# Swaps in a minibinder for an Aquisalinus monooxygenase

A leucine set among charged residues marks this site on the antibiotic biosynthesis monooxygenase from Aquisalinus. The binder is a 90-residue miniprotein. All structures and outcomes here reflect how a predictive model sees the interface, and none is a laboratory measurement.

Target sequence, possibly a single domain: MSFAVLYQWKVDPDRIADFRLAWRELTKGFIEECGGMGSRLHHTKDGWWAAYARWPDEESRDKARLSEAYVDASTVMKEVVLERRPEITMIITDDLLTQTHHGVE

Starting binder: GLEELRNIDAAARRVMADLEKLPVSQWDLGDVGAAFRKVGVKLTKSQVRRAKKVLLKSKGLTDEETKRAMRRFVRRALREAREAAERAAQ

Here is the predicted structure of the unmutated complex.
């Protein structure tokens, strides 16, 4: 079964672009180097930011948390965060999400 | 910066207070890096490696033991940063 994590951040409203850039760099690195299976970043109605991330297993995610190669991007991303909720770890039991492709409707 | 480092104990308390907003089991290297940045310190690569060792060892430790190990790391890293800033000011 696939493993997933939900992250939630409250971000400095003057630094959203910095946050999103760092999040993209970090997430690309996780996909390319750490076995990450992708993530979506969301802005919520209550003004928070949330990311749903997929991993093949918890071990792969735990190794990625300690990657020295991406500490700079992770540091920049979290430096502009005002608050965090504890992450939620999950097992994917059923997956009925459709793909999101530009030009495919 | 240098001014935040005049009182190592106060800076260490701020770093630890920021980290402790999260459960110890959820700390990662970016959390550590960001907590130091909030007191004006960028960790060196060697310091990042030492922080990683603390987080790896935490799998076999209680939360209090992990906090104590992290506090020791934090105080040492802040002293190193202060010493570097003092050398640069000479």
């Amino acid at each position: 079964m696939s493993f997933a994590v939900l992250y939630q951040w409250k971000v400095d409203p003057d630094r959203i672009a910095d946050f999103r850039l760092a999040w993209r760099e970090l997430t690309k690195g996780f996909i390319e180097e750490c076995g990450g299976m992708g993530s979506r970043l969301h802005h919520t109605k209550d003004g928070w930011w949330a990311a749903y991330a997929r991993w093949p297993d918890e071990e792969s995610r735990d190794k990625a948390r300690l990657s020295e190669a991406y500490v700079d991007a992770s540091t920049v991303m979290k430096e502009v965060v005002l608050e965090r909720r504890p992450e939620i770890t999950m097992i994917i039991t059923d997956d009925l999400l459709t793909q999101t492709h530009h030009g495919v409707e | 910066g240098l001014e935040e480092l005049r009182n190592i104990d106060a800076a260490a308390r701020r770093v630890m207070a920021d980290l402790e907003k999260l459960p110890v089991s959820q700390w990662d290297l970016g959390d550590v890096g960001a907590a130091f940045r909030k007191v004006g310190v960028k960790l060196t690569k060697s310091q990042v490696r030492r922080a990683k060792k603390v987080l790896l060892k935490s799998k076999g430790l209680t939360d209090e033991e992990t906090k104590r190990a992290m506090r020791r790391f934090v105080r040492r890293a802040l002293r190193e940063a202060r010493e570097a800033a003092e050398r640069a000011a000479q």

The site runs from the target's Arg65 and that leucine, Leu66, past helical Val71 and Lys78 to Arg84 on a strand. Each variant makes swaps in the running best and is compared with it.

## Leu29Ala and Leu56Ile

The binder's Leu29 rests on the target's Leu66 and Glu68, and its backbone hydrogen-bonds to Arg65. Binder Leu56 also meets Leu66. Together, the swaps are expected to hurt badly, and the binder has no reliable placement. Alanine probably leaves a hydrophobic gap, though this variant cannot separate the swaps.

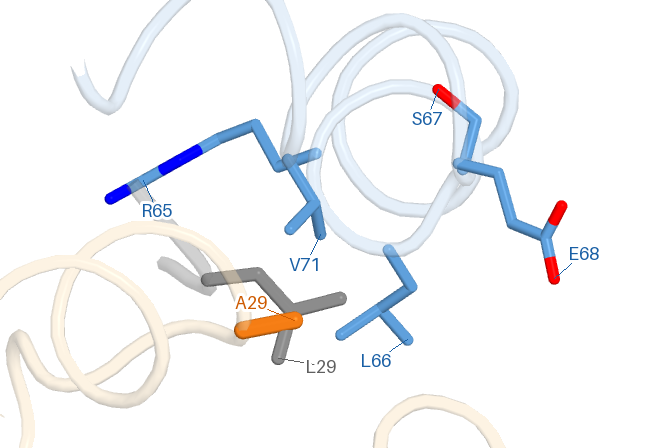
Leu29Ala near target Arg65, Leu66 and Glu68, with the old side chain gray, the new one orange and target residues blue. These views use one predicted model apiece and draw its polar contacts as dashes; the text follows the consensus of the predictions, so the two can differ.

## Ala34Val, Lys42Glu and Val48Ile

Binder Ala34 lies against the target's Lys78, Lys42 grazes Asp72, and Val48 meets Glu68 and Val71. This set is expected to hurt. Val34 keeps Lys78, Glu42 makes no lasting contact, and Ile48 retains only Val71. Binder Asp28 gains a hydrogen bond to Tyr70, but Leu29 and Lys52 lose Glu68, which may explain the cost.

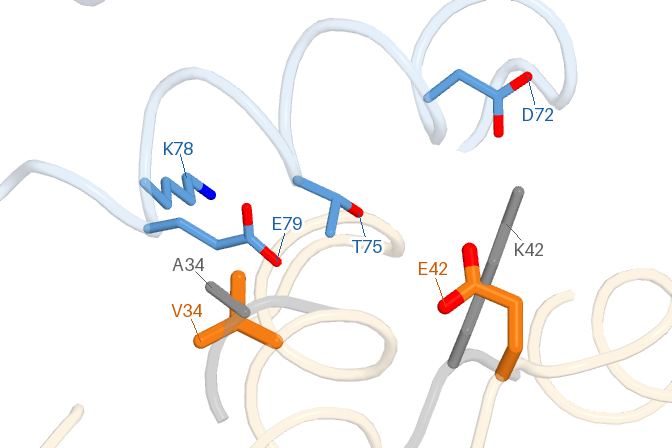
Ala34Val and Lys42Glu with target Asp72, Thr75, Lys78 and Glu79.

## Trp27Phe

Trp27, in a binder loop, only brushes the target's Arg65. The swap is expected to help and enters the running best. Phe27 hydrogen-bonds to Arg65 through its backbone, so any benefit from the smaller ring may lie in how the loop settles here.

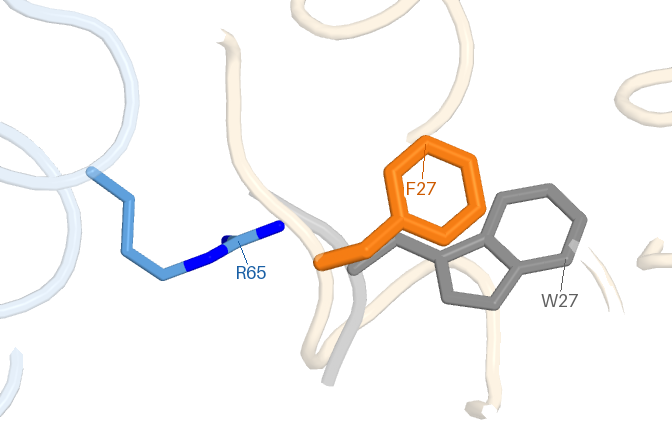
Trp27Phe beside target Arg65.

## Leu22Tyr and Gln26Glu

In the same loop, Leu22 leans on the target's Arg84 and Gln26 on Glu87. The pair is expected to help, and both are carried forward. Tyr22 stays against Arg84, while Glu26 forms a backbone hydrogen bond with it. An aromatic ring and a negative charge both suit an arginine neighbor, so either could be responsible.

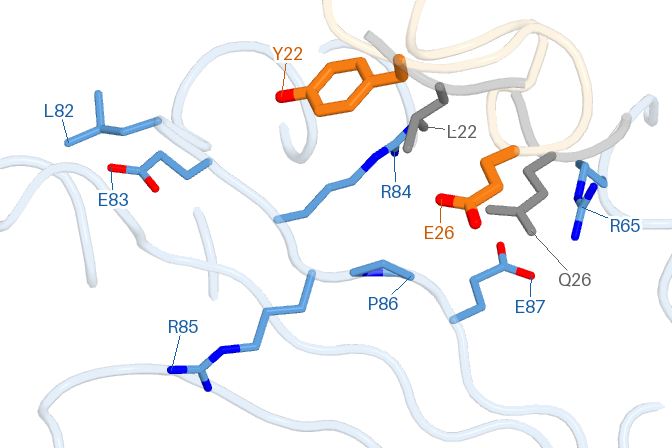
Gln26Glu and Leu22Tyr near target Arg65, Arg84, Pro86 and Glu87.

## Gly30Gln

Gly30, in the binder's third helix, skims the target's Val71, Ser74, Thr75 and Lys78. Glutamine is expected to hurt severely. It reaches Ser74 and Lys78, but binder Ala34 loses Glu79 and Val48 loses Val71. The added side chain seems to wedge the helices apart.

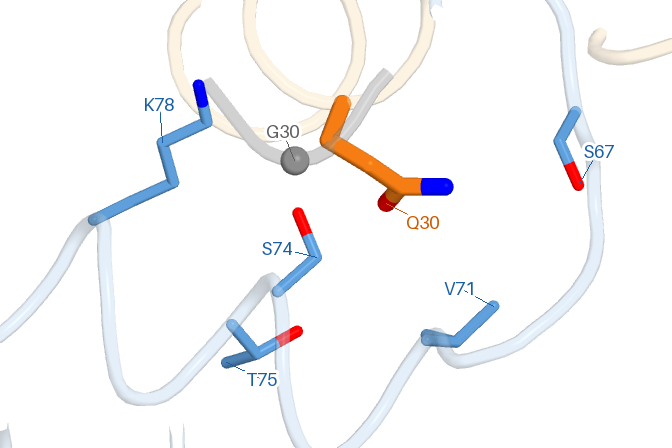
Gly30Gln facing target Val71, Ser74, Thr75 and Lys78.

## Gly30Tyr

The same glycine, close to the target helix from Val71 to Lys78, becomes tyrosine. The swap is expected to hurt greatly, with no dependable binding arrangement emerging. There is probably no room for a ring here.

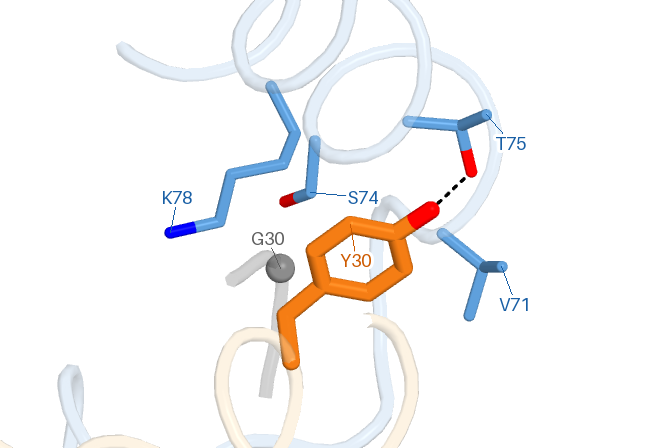
Gly30Tyr with target Val71, Ser74, Thr75 and Lys78.

## Lys42Arg

Binder Lys42 sits in a loop, just within reach of the target's Asp72. Arginine is expected to make little difference and is not kept. It finds no steady partner, suggesting a peripheral position. New contacts elsewhere, including a hydrogen bond from binder Asp28 to target Ser74, bring no net gain.

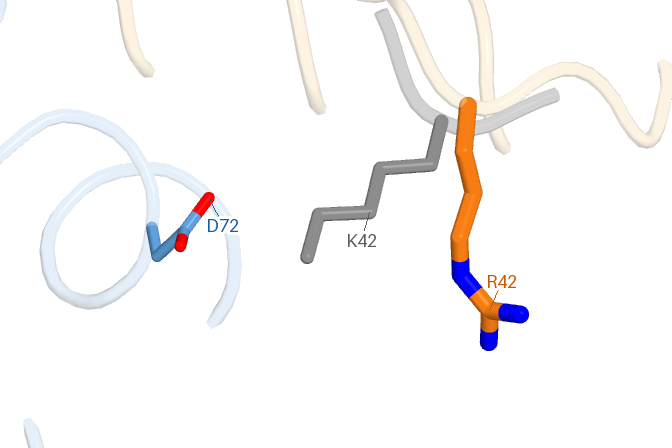
Lys42Arg near target Asp72.

## Val48Tyr

From the binder's fourth helix, Val48 touches the target's Glu68 and Val71. The predicted effect is neutral, so valine stays. Tyr48 keeps Val71 and hydrogen-bonds to Thr75, but gives up Glu68, and binder Glu26 loses its bond to Arg84. Gains and losses may cancel.

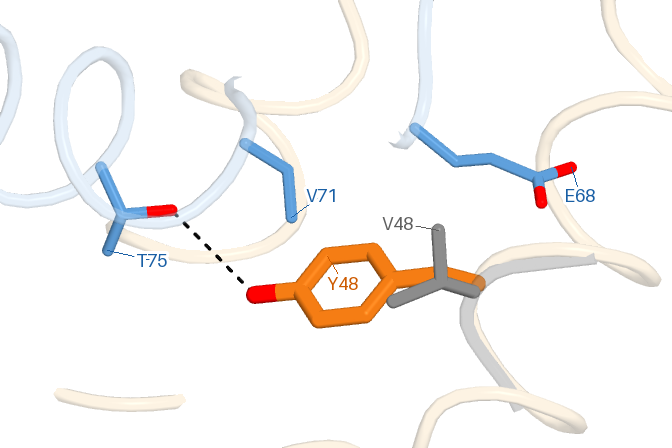
Val48Tyr with target Glu68, Val71 and Thr75.

## Leu29Phe

In the running best, Leu29 nestles against the target's Leu66, Glu68 and Val71. Phenylalanine is expected to hurt a great deal. The ring meets Leu66, Ser67 and Val71, while both it and binder Lys52 lose their close fit against Glu68. Shape apparently matters here as well as hydrophobicity.

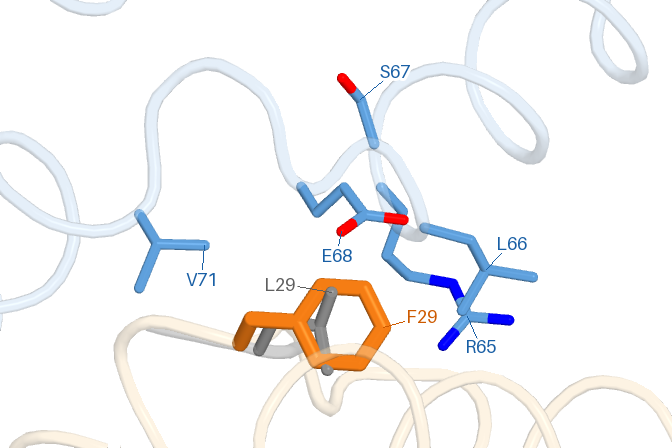
Leu29Phe among target Leu66, Ser67, Glu68 and Val71.

## Leu29Asp

Aspartate replaces the same binder leucine between the target's Leu66, Glu68 and Val71. This is expected to hurt heavily, and the model cannot place the binder with confidence. A carboxylate would be costly to bury against nonpolar side chains and could repel Glu68.

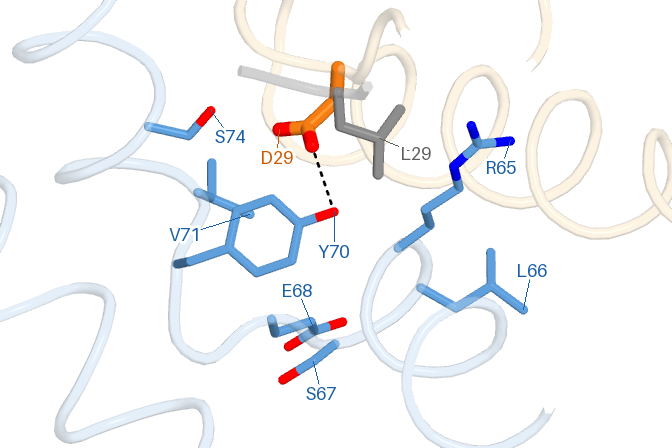
Leu29Asp near target Leu66, Glu68 and Val71.

## Leu56Ile

Binder Leu56, which rests on the target's Leu66, now changes alone. No real change is expected, and leucine remains. Ile56 makes only glancing contact with Leu66, so a snug fit seems dispensable here. That points to Leu29Ala as the likelier culprit in the first variant.

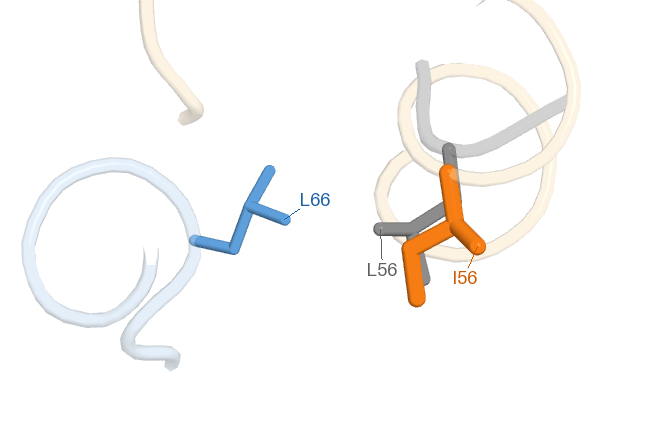
Leu56Ile beside target Leu66.

## Ala34His and Arg49Val

Binder Ala34 sits against the target's Lys78 and Glu79, and Arg49 brushes Glu68. These swaps are expected to hurt. His34 and Val49 keep the same partners, and the backbone of binder Gly30 gains a hydrogen bond to Thr75. The contacts do not explain the decline, though histidine's bulk or the lost positive charge could contribute.

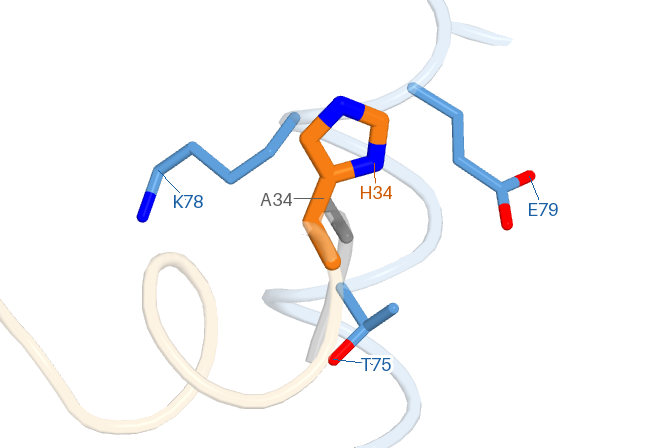
Ala34His with target Thr75, Lys78 and Glu79.

## Phe27Gln

Binder Phe27 lies lightly against the target's Arg65 and Arg84. Glutamine is expected to hurt sharply, leaving the binder's position uncertain. Such light contacts hardly account for this; an aromatic ring may be needed to shape the binder's own loop.

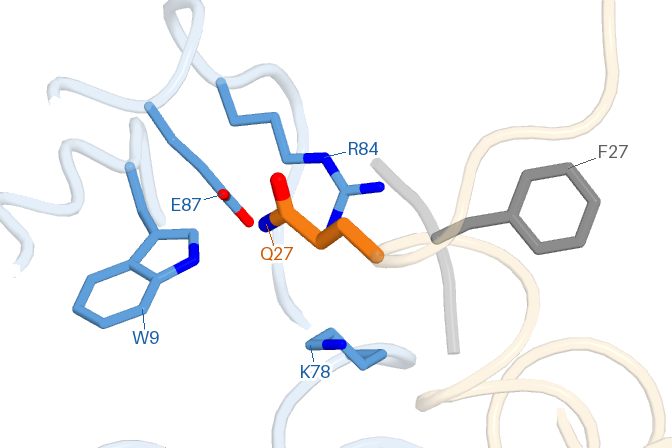
Phe27Gln laid onto the earlier design's pose, near target Lys78, Arg84 and Glu87.

## Glu26Ile

Binder Glu26 has a backbone hydrogen bond with the target's Arg84. Isoleucine is expected to hurt. The bond disappears, and Ile26 merely skims Arg65, Arg84 and Glu87. A branched, nonpolar side chain probably suits this charged surface poorly.

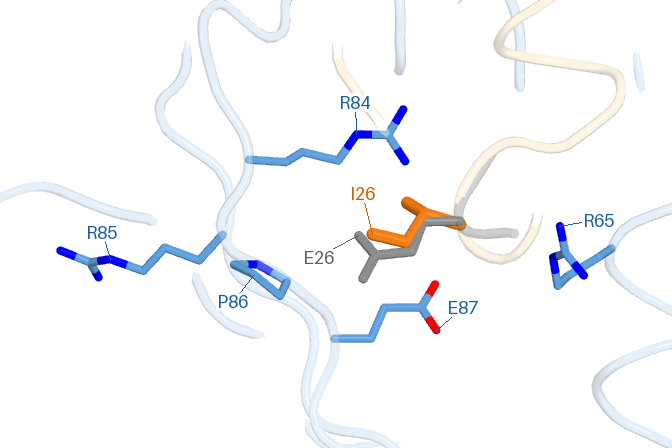
Glu26Ile near target Arg65, Arg84 and Glu87.

## Leu43Met

Leu43, in a binder loop, has no lasting contact with the target. Methionine is expected to help and joins the running best. It has no steady target partner either, so the contacts leave the gain unexplained.

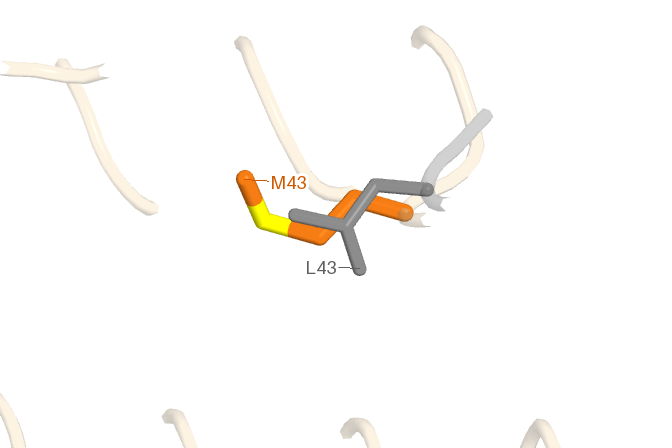
Leu43Met, with no target residue close enough to draw.

## Ser25Asp, Gly30Ala and Lys52Pro

Binder Ser25 grazes the target's Arg65, Gly30 skims the helix around Ser74, and Lys52 forms a salt bridge with Glu68. The combination is expected to hurt badly and yields no trustworthy complex. Proline removes the charge and may disrupt the binder's fourth helix, while even alanine could crowd position 30. No swap can be singled out.

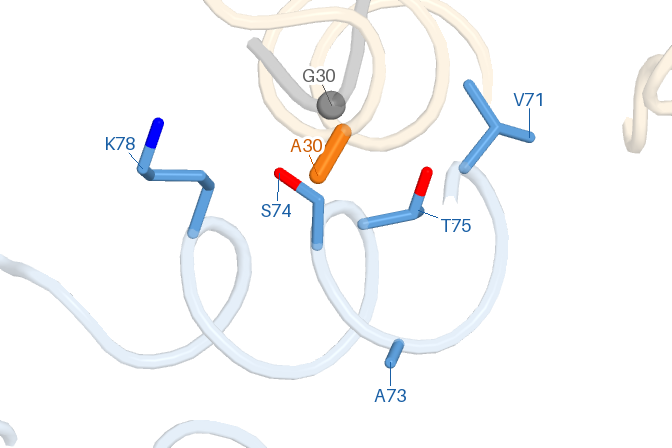
Gly30Ala laid onto the earlier design's pose, facing target Val71, Ser74, Thr75 and Lys78.

## Phe27Tyr and Gly30Glu

The backbone of binder Phe27 hydrogen-bonds to the target's Arg65, and Gly30 lies close to Val71, Ser74, Thr75 and Lys78. The pair is expected to hurt severely, with no settled placement. Crowding by Glu30 would match the earlier glycine swaps, but Tyr27 is never tested alone.

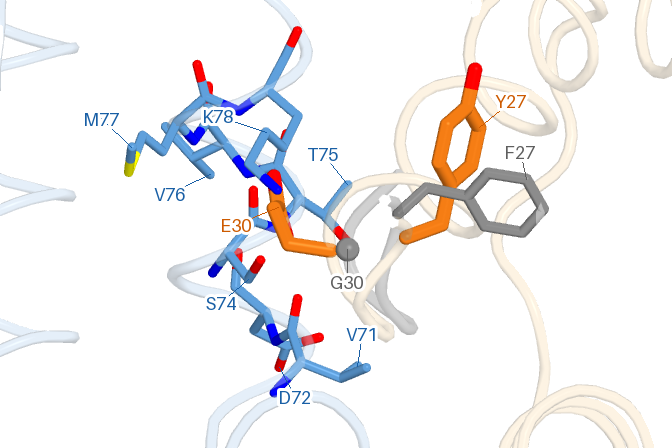
Gly30Glu and Phe27Tyr laid onto the earlier design's pose, near target Val71, Ser74, Thr75 and Lys78.

## Thr62Ser

Binder Thr62 occupies a loop with no regular target contact. Serine is expected to leave things much as they are and is not adopted. It also stays clear of the target, which probably explains why losing a methyl group matters little.

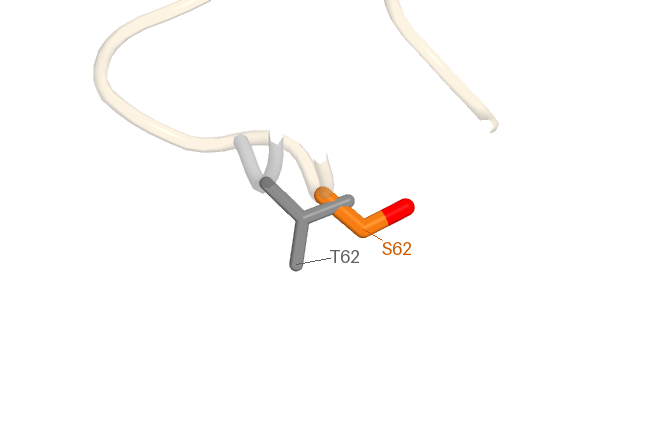
Thr62Ser, with no target residue near enough to show.

## Asp18Ala, Phe27Trp and Arg71Leu

The binder's helical Asp18 and Arg71 have no steady target partners, while Phe27 bonds to the target's Arg65 through its backbone. Together the swaps are expected to help, and all are kept. Trp27 retains that bond, and Ala18 and Leu71 stay off the interface.

Binder Glu26 gains a salt bridge with Arg84 and Lys52 reaches Leu66, although Asp31 no longer nestles against Lys78. The distant swaps may adjust the binder's fold, but no swap is isolated. Since Trp27Phe was favorable earlier, the preferred ring may depend on its surroundings.

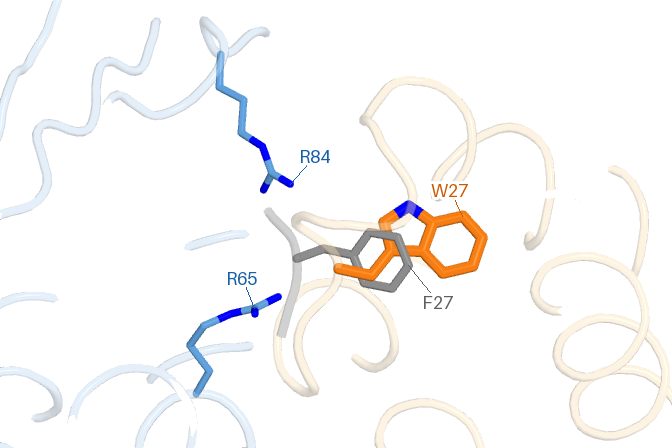
Phe27Trp with target Arg65 and Arg84.

## The final design

The last variant is the overall best, predicted to be far better than the start and to form a confident interface. It carries Asp18Ala, Leu22Tyr, Gln26Glu, Leu43Met and Arg71Leu, with the original tryptophan restored at position 27.

Final binder: GLEELRNIDAAARRVMAALEKYPVSEWDLGDVGAAFRKVGVKMTKSQVRRAKKVLLKSKGLTDEETKRAMLRFVRRALREAREAAERAAQ

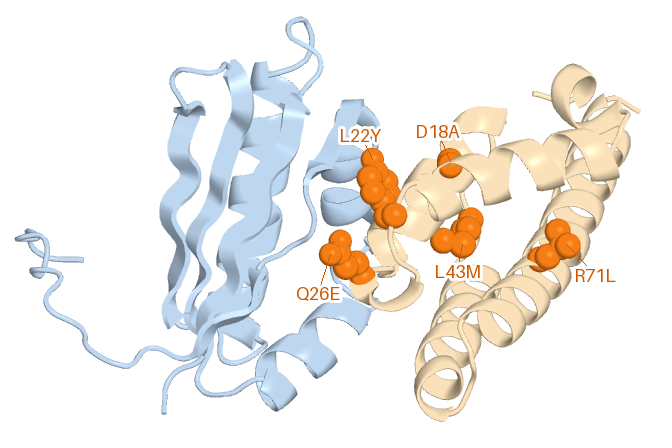
The whole final complex, with the target pale blue, the binder pale orange and side chains that differ from the start as orange spheres.

## What this target wants

The predictions favor a hydrophobic center with a charged rim. Binder Leu29 fits against the target's Leu66, Glu68 and Val71, supported by Leu55 and Leu56 on Leu66 and by Val48 on Val71. Positions 48 and 56 tolerate some change. Glycine is favored at position 30, where the helices approach closely, and alanine at 34, though that position is only changed alongside others.

At the rim, the modelled salt bridges join binder Glu26 and Asp31 to the target's Arg84, Asp28 and Asp31 to Lys78, and Lys52 to Glu68. Binder Tyr22 lies against Arg84, and the backbone of residues 25 to 27 hydrogen-bonds to Arg65, with phenylalanine or tryptophan favored at 27.

In the binder, the predictions argue against replacing Leu29 with a ring or a charge, and probably against shrinking it. They also disfavor adding bulk at position 30, putting glutamine at 27 and placing isoleucine at 26.